Designing an antibody Fv against Roseburia BlaI

The target is the regulatory protein BlaI from Roseburia: MKNIELSACEEMIMTIIWNNEAELDLAAVMTQTNERYHTAWKPQTVSTFLARAKKKGFLASYQKGRYSYYQPLVSKEEYRKMKLLALLTQFYDNDREAMKKDIMA

The starting Fv, with VH and VL each numbered sequentially: VH: QVQLQQSGPELVKPGASVKISCKASGYPFLLFSISWVKQRPGEGPEWIGRISPLDDKISSTGKFKDKATLTADKSSNTAYIHLSSLTSEDSAVYFCARVTHKYIWFYWGQGTTLTVSS VL: DIQMTQSPASLSASVGEAVTITCRLSENVGDSLAWYQQKQGKSPQLLVYRADALAEGVPSRFSGSGSGTQFSLKINSLQPEDFGTYYCQHSNSSTATFGGGTKLEIK

The predicted pose of the binder on its target:
């Protein structure tokens, strides 16, 4: 079965979007991503990752004036639960107690 | 592109049960809820309930508590509604819809017509 | 449960006219109100969400307004393809409720 997943770079911009109460434009996403992750991404790079996340169903965009703004379609909580389930299935053979032990160590 | 493909029409006798499917594609199935809606001829849509495939959590109206059971199969990206003890009042078109975390229903299945007759 | 009163129940208008459909709710729902168009034999299609946000691909002659307990859908310069039934809808974590519908017929 094909999984629709975010890349590491796409997860970085999504993390910025999820941690903000207000919906962000491209410039805000770029500035905050570069600050948090100590990158030097240019607007084109950020635009590409936003477009990929949107195509994968994680974002919708809308236009206000000359700028596009982005809203998440999936909550941070939903996404992290899915990631935990994927780890549990792939690396723990569905052994929840083994996974809990590793987390609590 | 997001697609919700429902199973075909059903003709059943009173007292029987039926299971209607909604196969999802084009989006991360695990991360969106699926709502089910009943619509009788000449009437507006009526919400039955919603299931989250991530944790199988269900929200539903009490009206359908003993009538409808919602399930999701993560391996096939398919949501199901099981309708039991069918009567003529259950004759309707049933829709599935994808629901975002802000409860916006951007995409709907094509509908499944259920006819209950003797 | 939230009661939703949609008016008018039916409406007949000519191509090029403007029409307005209203939806009143028994409780304040903020901007959590959507509008759908349903053609005979088809599934509902989202027109407006969050009271006034136009869904992608929906013509700009459609607009939504309102907040709290009273909302409106306006169609400017009615086109032949706009006939059908219109529904308002409120949805949250525990419930989803549709209005009774407005059947729009073109003269």
């Amino acid at each position: 079965m094909k999984n629709i997943e975010l890349s590491a770079c796409e997860e970085m911009i999504m993390t910025i979007i999820w941690n903000n109460e207000a919906e962000l434009d491209l410039a805000a996403v770029m500035t905050q991503t570069n600050e948090r992750y100590h990158t030097a991404w240019k607007p084109q790079t950020v635009s590409t990752f936003l477009a990929r996340a949107k195509k994968k169903g994680f974002l919708a965009s809308y236009q206000k004036g000359r700028y596009s703004y982005y809203q998440p379609l999936v909550s941070k909580e939903e996404y992290r639960k899915m990631k935990l389930l994927a780890l549990l299935t792939q690396f723990y053979d569905n052994d929840r107690e083994a996974m809990k032990k590793d987390i609590m160590a | 592109q997001v697609q919700l493909q429902q199973s075909g029409p059903e003709l059943v006798k009173p007292g029987a049960s039926v299971k209607i499917s909604c196969k999802a594609s084009g989006y991360p199935f695990l991360l969106f809820s699926i709502s089910w809606v009943k619509q009788r001829p000449g009437e507006g849509p009526e919400w039955i309930g919603r299931i989250s495939p991530l944790d199988d959590k269900i929200s539903s109206t009490g009206k359908f508590k003993d009538k409808a059971t919602l399930t999701a199969d993560k391996s096939s990206n398919t949501a199901y509604i099981h309708l039991s003890s069918l009567t003529s009042e259950d004759s309707a078109v049933y829709f599935c819809a994808r629901v975002t975390h802000k409860y916006i229903w951007f995409y709907w299945g094509q509908g499944t017509t259920l006819t209950v007759s003797s | 449960d939230i009661q939703m009163t949609q008016s008018p129940a039916s409406l007949s208008a000519s191509v090029g006219e403007a029409v307005t459909i209203t939806c009143r709710l028994s409780e304040n729902v903020g901007d959590s109100l959507a509008w759908y168009q349903q053609k005979q034999g088809k599934s509902p299609q989202l027109l407006v969400y969050r009271a006034d946000a136009l869904a992608e691909g929906v013509p700009s002659r459609f607009s939504g307004s309102g907040s709290g307990t009273q909302f409106s859908l306006k169609i400017n310069s009615l086109q032949p393809e706009d006939f059908g039934t219109y529904y308002c809808q409120h949805s949250n974590s525990s419930t989803a409720t549709f209005g009774g519908g407005t059947k729009l017929e073109i003269k």

All structures and binding outcomes here are computer predictions, and none has been measured.

Variant 1. The substitution Y49T shortens a VL framework tyrosine that only grazes target Gln71. Computed binding is about the same, so the starting design remains the running best. The threonine makes no lasting contact with BlaI, and the ring it replaces probably contributes little at this stage.

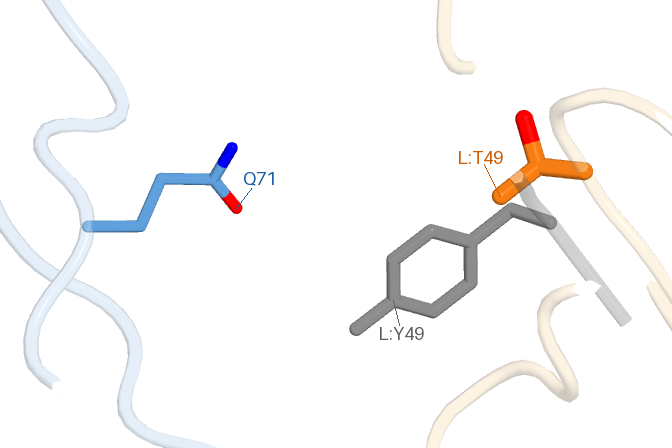
VL Y49T beside target Gln71, with the old side chain in gray, the new one in orange and the target in blue. Here and below, any dashes link polar atoms that lie close in one sampled model; the description keeps to bonds found in a majority of the models.

Variant 2. In CDR-H1, S33A removes the hydroxyl from VH Ser33, which has no stable contact with the target. The calculation has no real preference, and the serine stays. Alanine does not engage BlaI either. A hydrogen bond appears between VH His101 and the backbone of target Pro72, without any evident benefit.

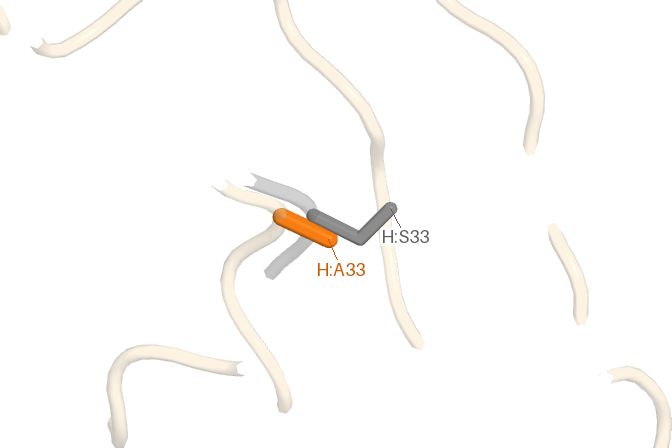
VH S33A, with no target residue near enough to be drawn.

Variant 3. VH Phe106 in CDR-H3 brushes target Leu73, and F106H gives it a smaller, more polar ring. In silico, the variant performs on a par with the running best and is set aside. Histidine touches Leu73 just as lightly, while VL Arg50 picks up a hydrogen bond to target Tyr62. Exchanging one glancing contact for another seems to matter little.

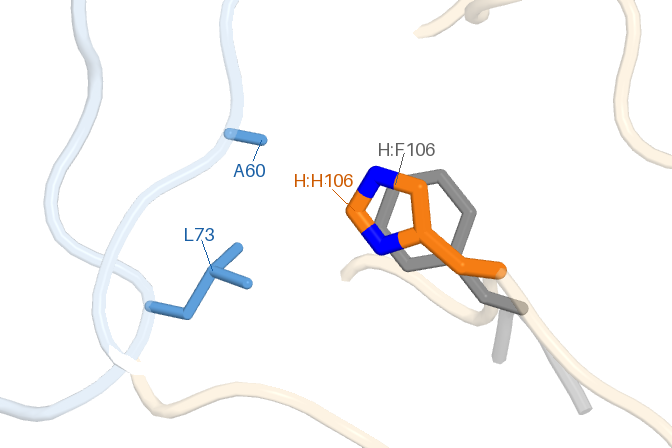
VH F106H with target Ala60 and Leu73.

Variant 4. F32N puts a small amide in place of VH Phe32, a CDR-H1 ring that rests against target Leu73 and Val74. This variant is expected to be a stronger binder and becomes the running best. The asparagine hydrogen-bonds to the backbone of Leu73. Elsewhere, VH Arg98 gains a hydrogen bond to the backbone of target Gly57 and leans on Leu73, and VH Phe106 meets target Ala60. VH Pro28 loses touch with target Ile4, as does VH His101 with Val74. Leu73 lies in a loop, where backbone groups are often free to take a partner, so a short polar side chain may suit this spot and let its neighbors settle differently.

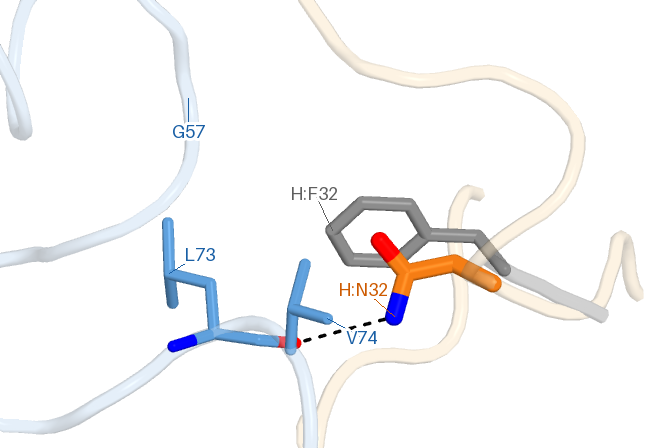
VH F32N with target Gly57, Leu73 and Val74.

Variant 5. In CDR-H2, L54M changes VH Leu54, which now lies against Lys81 and Leu85 on a target helix. Computed binding goes up, and the methionine is carried forward alongside VH Asn32. It keeps those contacts and adds target Met82, while VH His101 regains target Val74. An unbranched, flexible side chain plausibly follows the nonpolar surface of this helix better than leucine does.

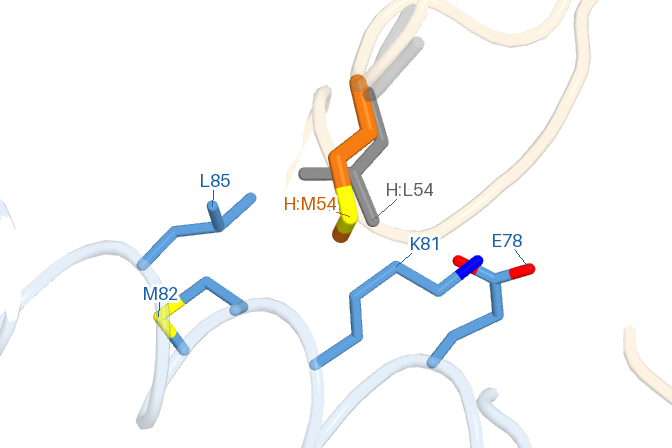
VH L54M with target Glu78, Lys81, Met82 and Leu85.

Variant 6. R98S trims VH Arg98, the CDR-H3 residue that hydrogen-bonds to the backbone of target Gly57 and lies along target Leu73. The variant is disfavored by the calculation, so arginine is retained. Serine holds no target contact. VH Met54 also slips off target Met82 and Leu85, and VH His101 off target Pro72, although VL Leu54 gains target Gln63. Serine is probably too short to reach the Gly57 backbone, and losing that anchor may loosen other parts of the interface.

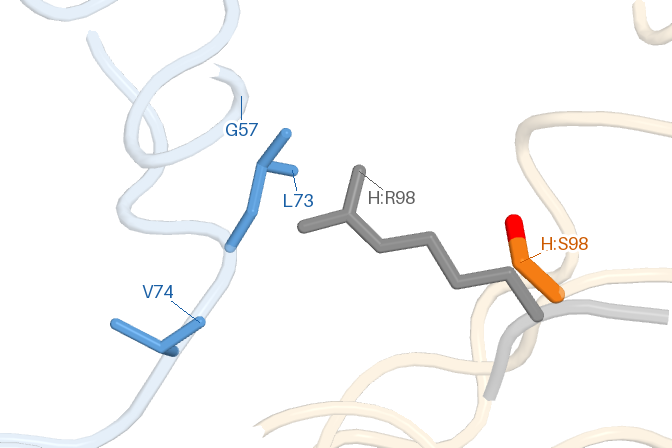
VH R98S with target Gly57, Leu73 and Val74.

Variant 7. Also in CDR-H3, VH Thr100 sits against target Leu73, and T100M lengthens it. Computed binding goes down sharply, and the substitution is dropped. Methionine still touches Leu73, and VL Leu54 gains target Gln63, so the contacts do not explain such a large fall. One possibility is that the space suits only a compact side chain.

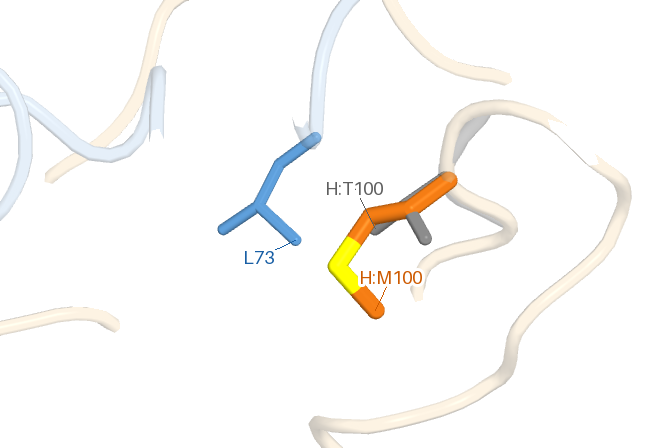
VH T100M with target Leu73.

Variant 8. L31F enlarges VH Leu31, a CDR-H1 residue nestled among target Phe58, Val74, Glu78, Tyr79 and Met82. Predicted binding hardly moves, and leucine stays. The ring keeps these partners except for Tyr79. VH Met54 loses Met82 and VH His101 loses Val74, while VL Leu54 gains target Gln63. This largely hydrophobic patch appears to accept a bigger nonpolar group without rewarding it.

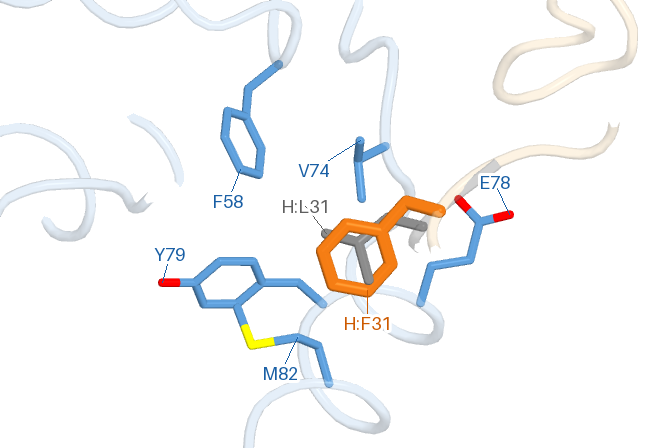
VH L31F with target Phe58, Val74, Glu78, Tyr79 and Met82.

Variant 9. G26D adds a negative charge at VH Gly26 in CDR-H1, which skims target Ile4, Lys55, Lys56 and Gly57. The calculation rates the variant level with the running best, which is unchanged. Aspartate stays in the same faint contact with those residues and forms no salt bridge to either lysine. At the rim of an interface, water may satisfy these charges about as well as they could satisfy each other.

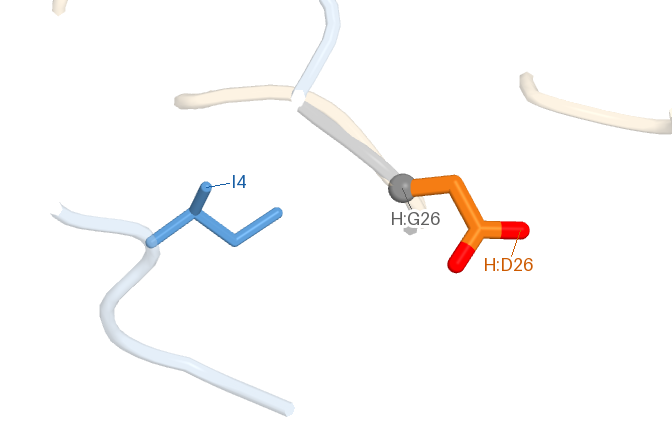
VH G26D with target Ile4.

Variant 10. VH Pro28 in CDR-H1 rests on target Phe58, and P28V swaps its ring for a branched side chain. The variant is expected to bind about as well as the running best and is not adopted. Valine keeps Phe58 and also reaches target Ile4, but that extra nonpolar contact seems too modest to matter alone.

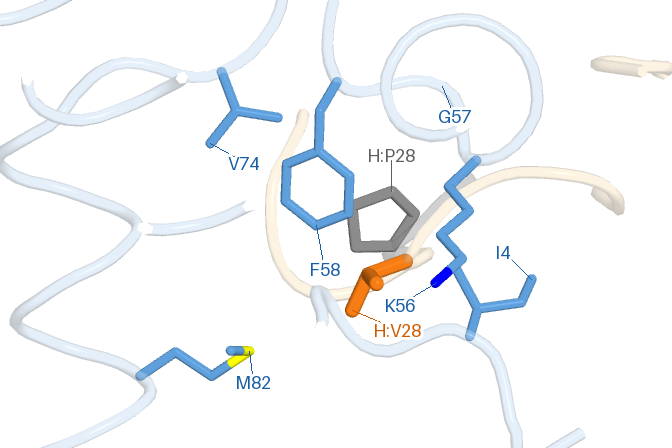
VH P28V with target Ile4, Lys56, Gly57, Phe58, Val74 and Met82.

Variant 11. N32W places tryptophan at VH Asn32, the CDR-H1 residue bonded to the backbone of target Leu73. It underperforms in silico by a wide margin, and asparagine is kept. The modelled placement is too uncertain for the new contacts to be described. A bulky ring probably forfeits the backbone hydrogen bond and crowds the target loop, which would fit phenylalanine also faring worse than asparagine here.

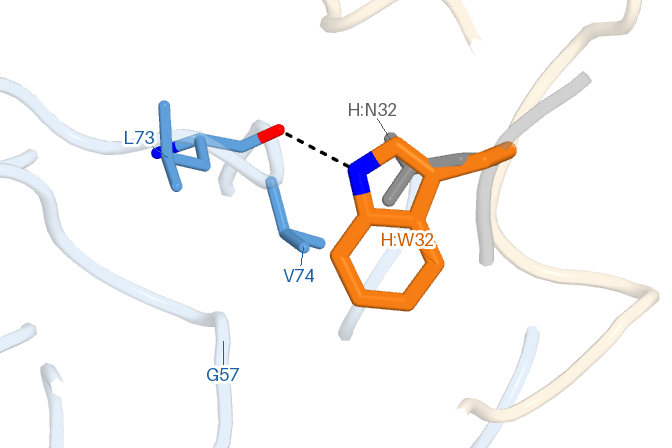
VH N32W with target Gly57, Leu73 and Val74.

Variant 12. In CDR-L1, G30N adds a side chain to VL Gly30, which makes no sustained contact with BlaI. Computed binding is essentially unchanged, and glycine remains. The asparagine finds no partner, probably because it lies outside the binding surface. VH Leu31 loses target Phe58 and VH Met54 loses target Leu85, at no apparent cost.

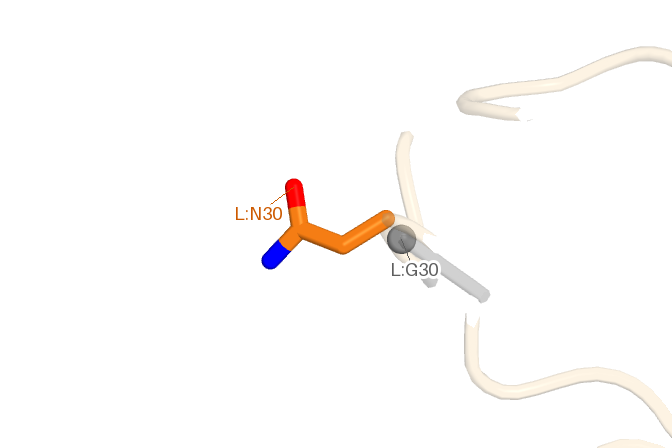
VL G30N, with no target residue close enough to show.

Variant 13. T100F brings an aromatic ring to VH Thr100, where CDR-H3 meets target Leu73. The result is expected to be a weaker binder, so threonine stays. Phenylalanine touches Leu73, but neighboring VH His101 loses its packing against target Pro72 and Leu73, along with its main-chain hydrogen bond to the Leu73 backbone. The ring may be pushing the loops apart. Both methionine and phenylalanine are larger than threonine, which suggests that room is limited here.

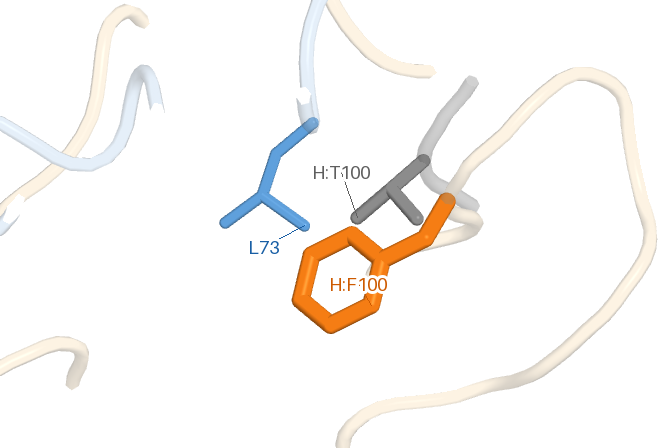
VH T100F with target Leu73.

Variant 14. R50Y replaces VL Arg50 in CDR-L2, which hydrogen-bonds to the target strand residues Tyr62 and Gln71 and also lies against the Tyr62 ring. The calculation disfavors the change, leaving the running best as it is. The new tyrosine bonds to Gln71 and rests against it, but no longer engages Tyr62. Arginine's long reach and multiple hydrogen-bond donors likely bridge these residues in a way that a rigid, uncharged phenol cannot.

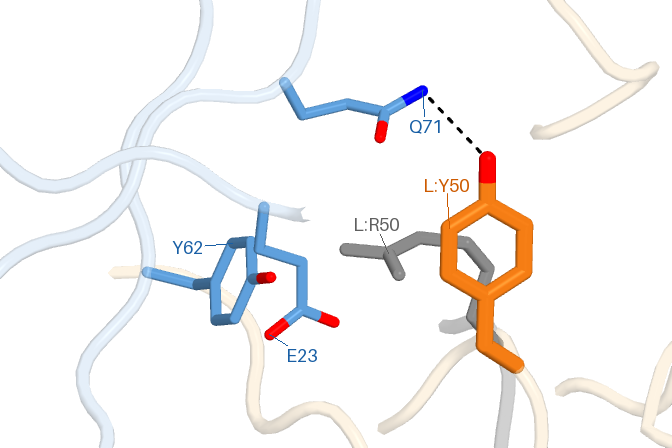
VL R50Y with target Glu23, Tyr62 and Gln71.

Variant 15. VH P28V in CDR-H1 is paired with VL D52W in CDR-L2. Beforehand, VH Pro28 rests on target Phe58, and VL Asp52 forms a salt bridge with target Lys64. The variant outperforms the running best in silico, and both substitutions are kept. Valine contacts target Ile4 and Phe58, while tryptophan gives up the salt bridge and settles against target Tyr62. VH Lys102 gains a salt bridge to target Glu23, VL Arg50 loses its hydrogen bond and packing with Tyr62, and VH Arg98 moves off target Leu73. Covering Tyr62 with a broad aromatic ring may be worth more than the lost charge pair. P28V alone makes little difference, but D52W is never tested alone, so the gain could come from the tryptophan or from the combination.

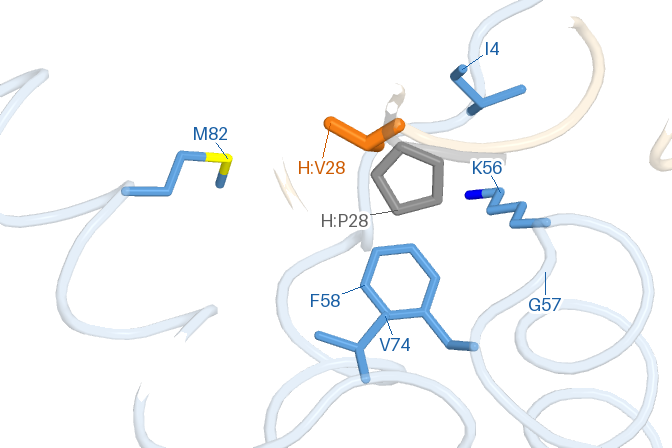
VH P28V with target Ile4, Lys56, Gly57, Phe58, Val74 and Met82.

The best design overall is variant 15, which carries VH P28V, F32N and L54M together with VL D52W: VH: QVQLQQSGPELVKPGASVKISCKASGYVFLLNSISWVKQRPGEGPEWIGRISPMDDKISSTGKFKDKATLTADKSSNTAYIHLSSLTSEDSAVYFCARVTHKYIWFYWGQGTTLTVSS VL: DIQMTQSPASLSASVGEAVTITCRLSENVGDSLAWYQQKQGKSPQLLVYRAWALAEGVPSRFSGSGSGTQFSLKINSLQPEDFGTYYCQHSNSSTATFGGGTKLEIK

It is expected to be a much stronger binder than the starting Fv, though its interface is predicted with only moderate confidence.

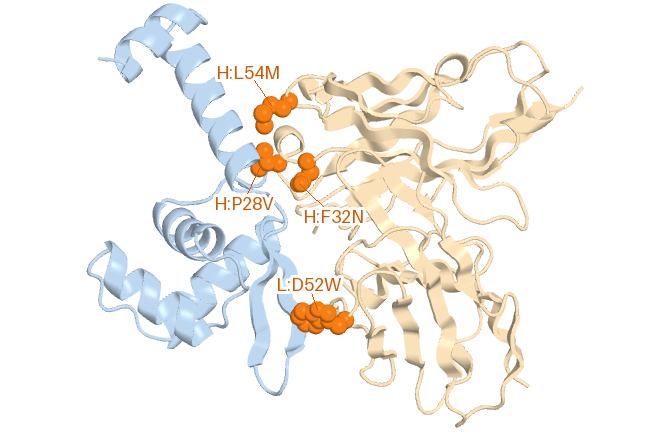
The whole final complex, with the target in pale blue, the binder in pale orange and the side chains that differ from the start as orange spheres.

So what does BlaI want from a binder? The predictions favor a close fit around the target loop at Leu73, secured by hydrogen bonds to the backbone. That calls for a small amide at VH Asn32 and a compact side chain at VH Thr100, with VH His101 lying along target Pro72 to Ser75 and pairing its main chain with Leu73. A long hydrogen-bond donor at VH Arg98 reaches the backbone of target Gly57.

Beside this center, the predictions favor nonpolar side chains. VH Leu31 covers the patch around target Phe58 and Val74, and the flexible VH Met54 follows the target helix at Lys81, Met82 and Leu85. VH Val28 meets target Ile4 and Phe58, though it brings no clear gain alone. On the other side, the favored design places aromatic VL Trp52 against target Tyr62 and offers target Glu23 the positive charges of VH Lys102 and VL Arg50, the latter also bonding to target Gln71.

The changes to avoid, according to the calculation, are bulky side chains at VH positions 32 and 100, a short one in place of VH Arg98, and tyrosine in place of VL Arg50. Substitutions at positions that only skim the target, or miss it altogether, leave predicted binding about where it was.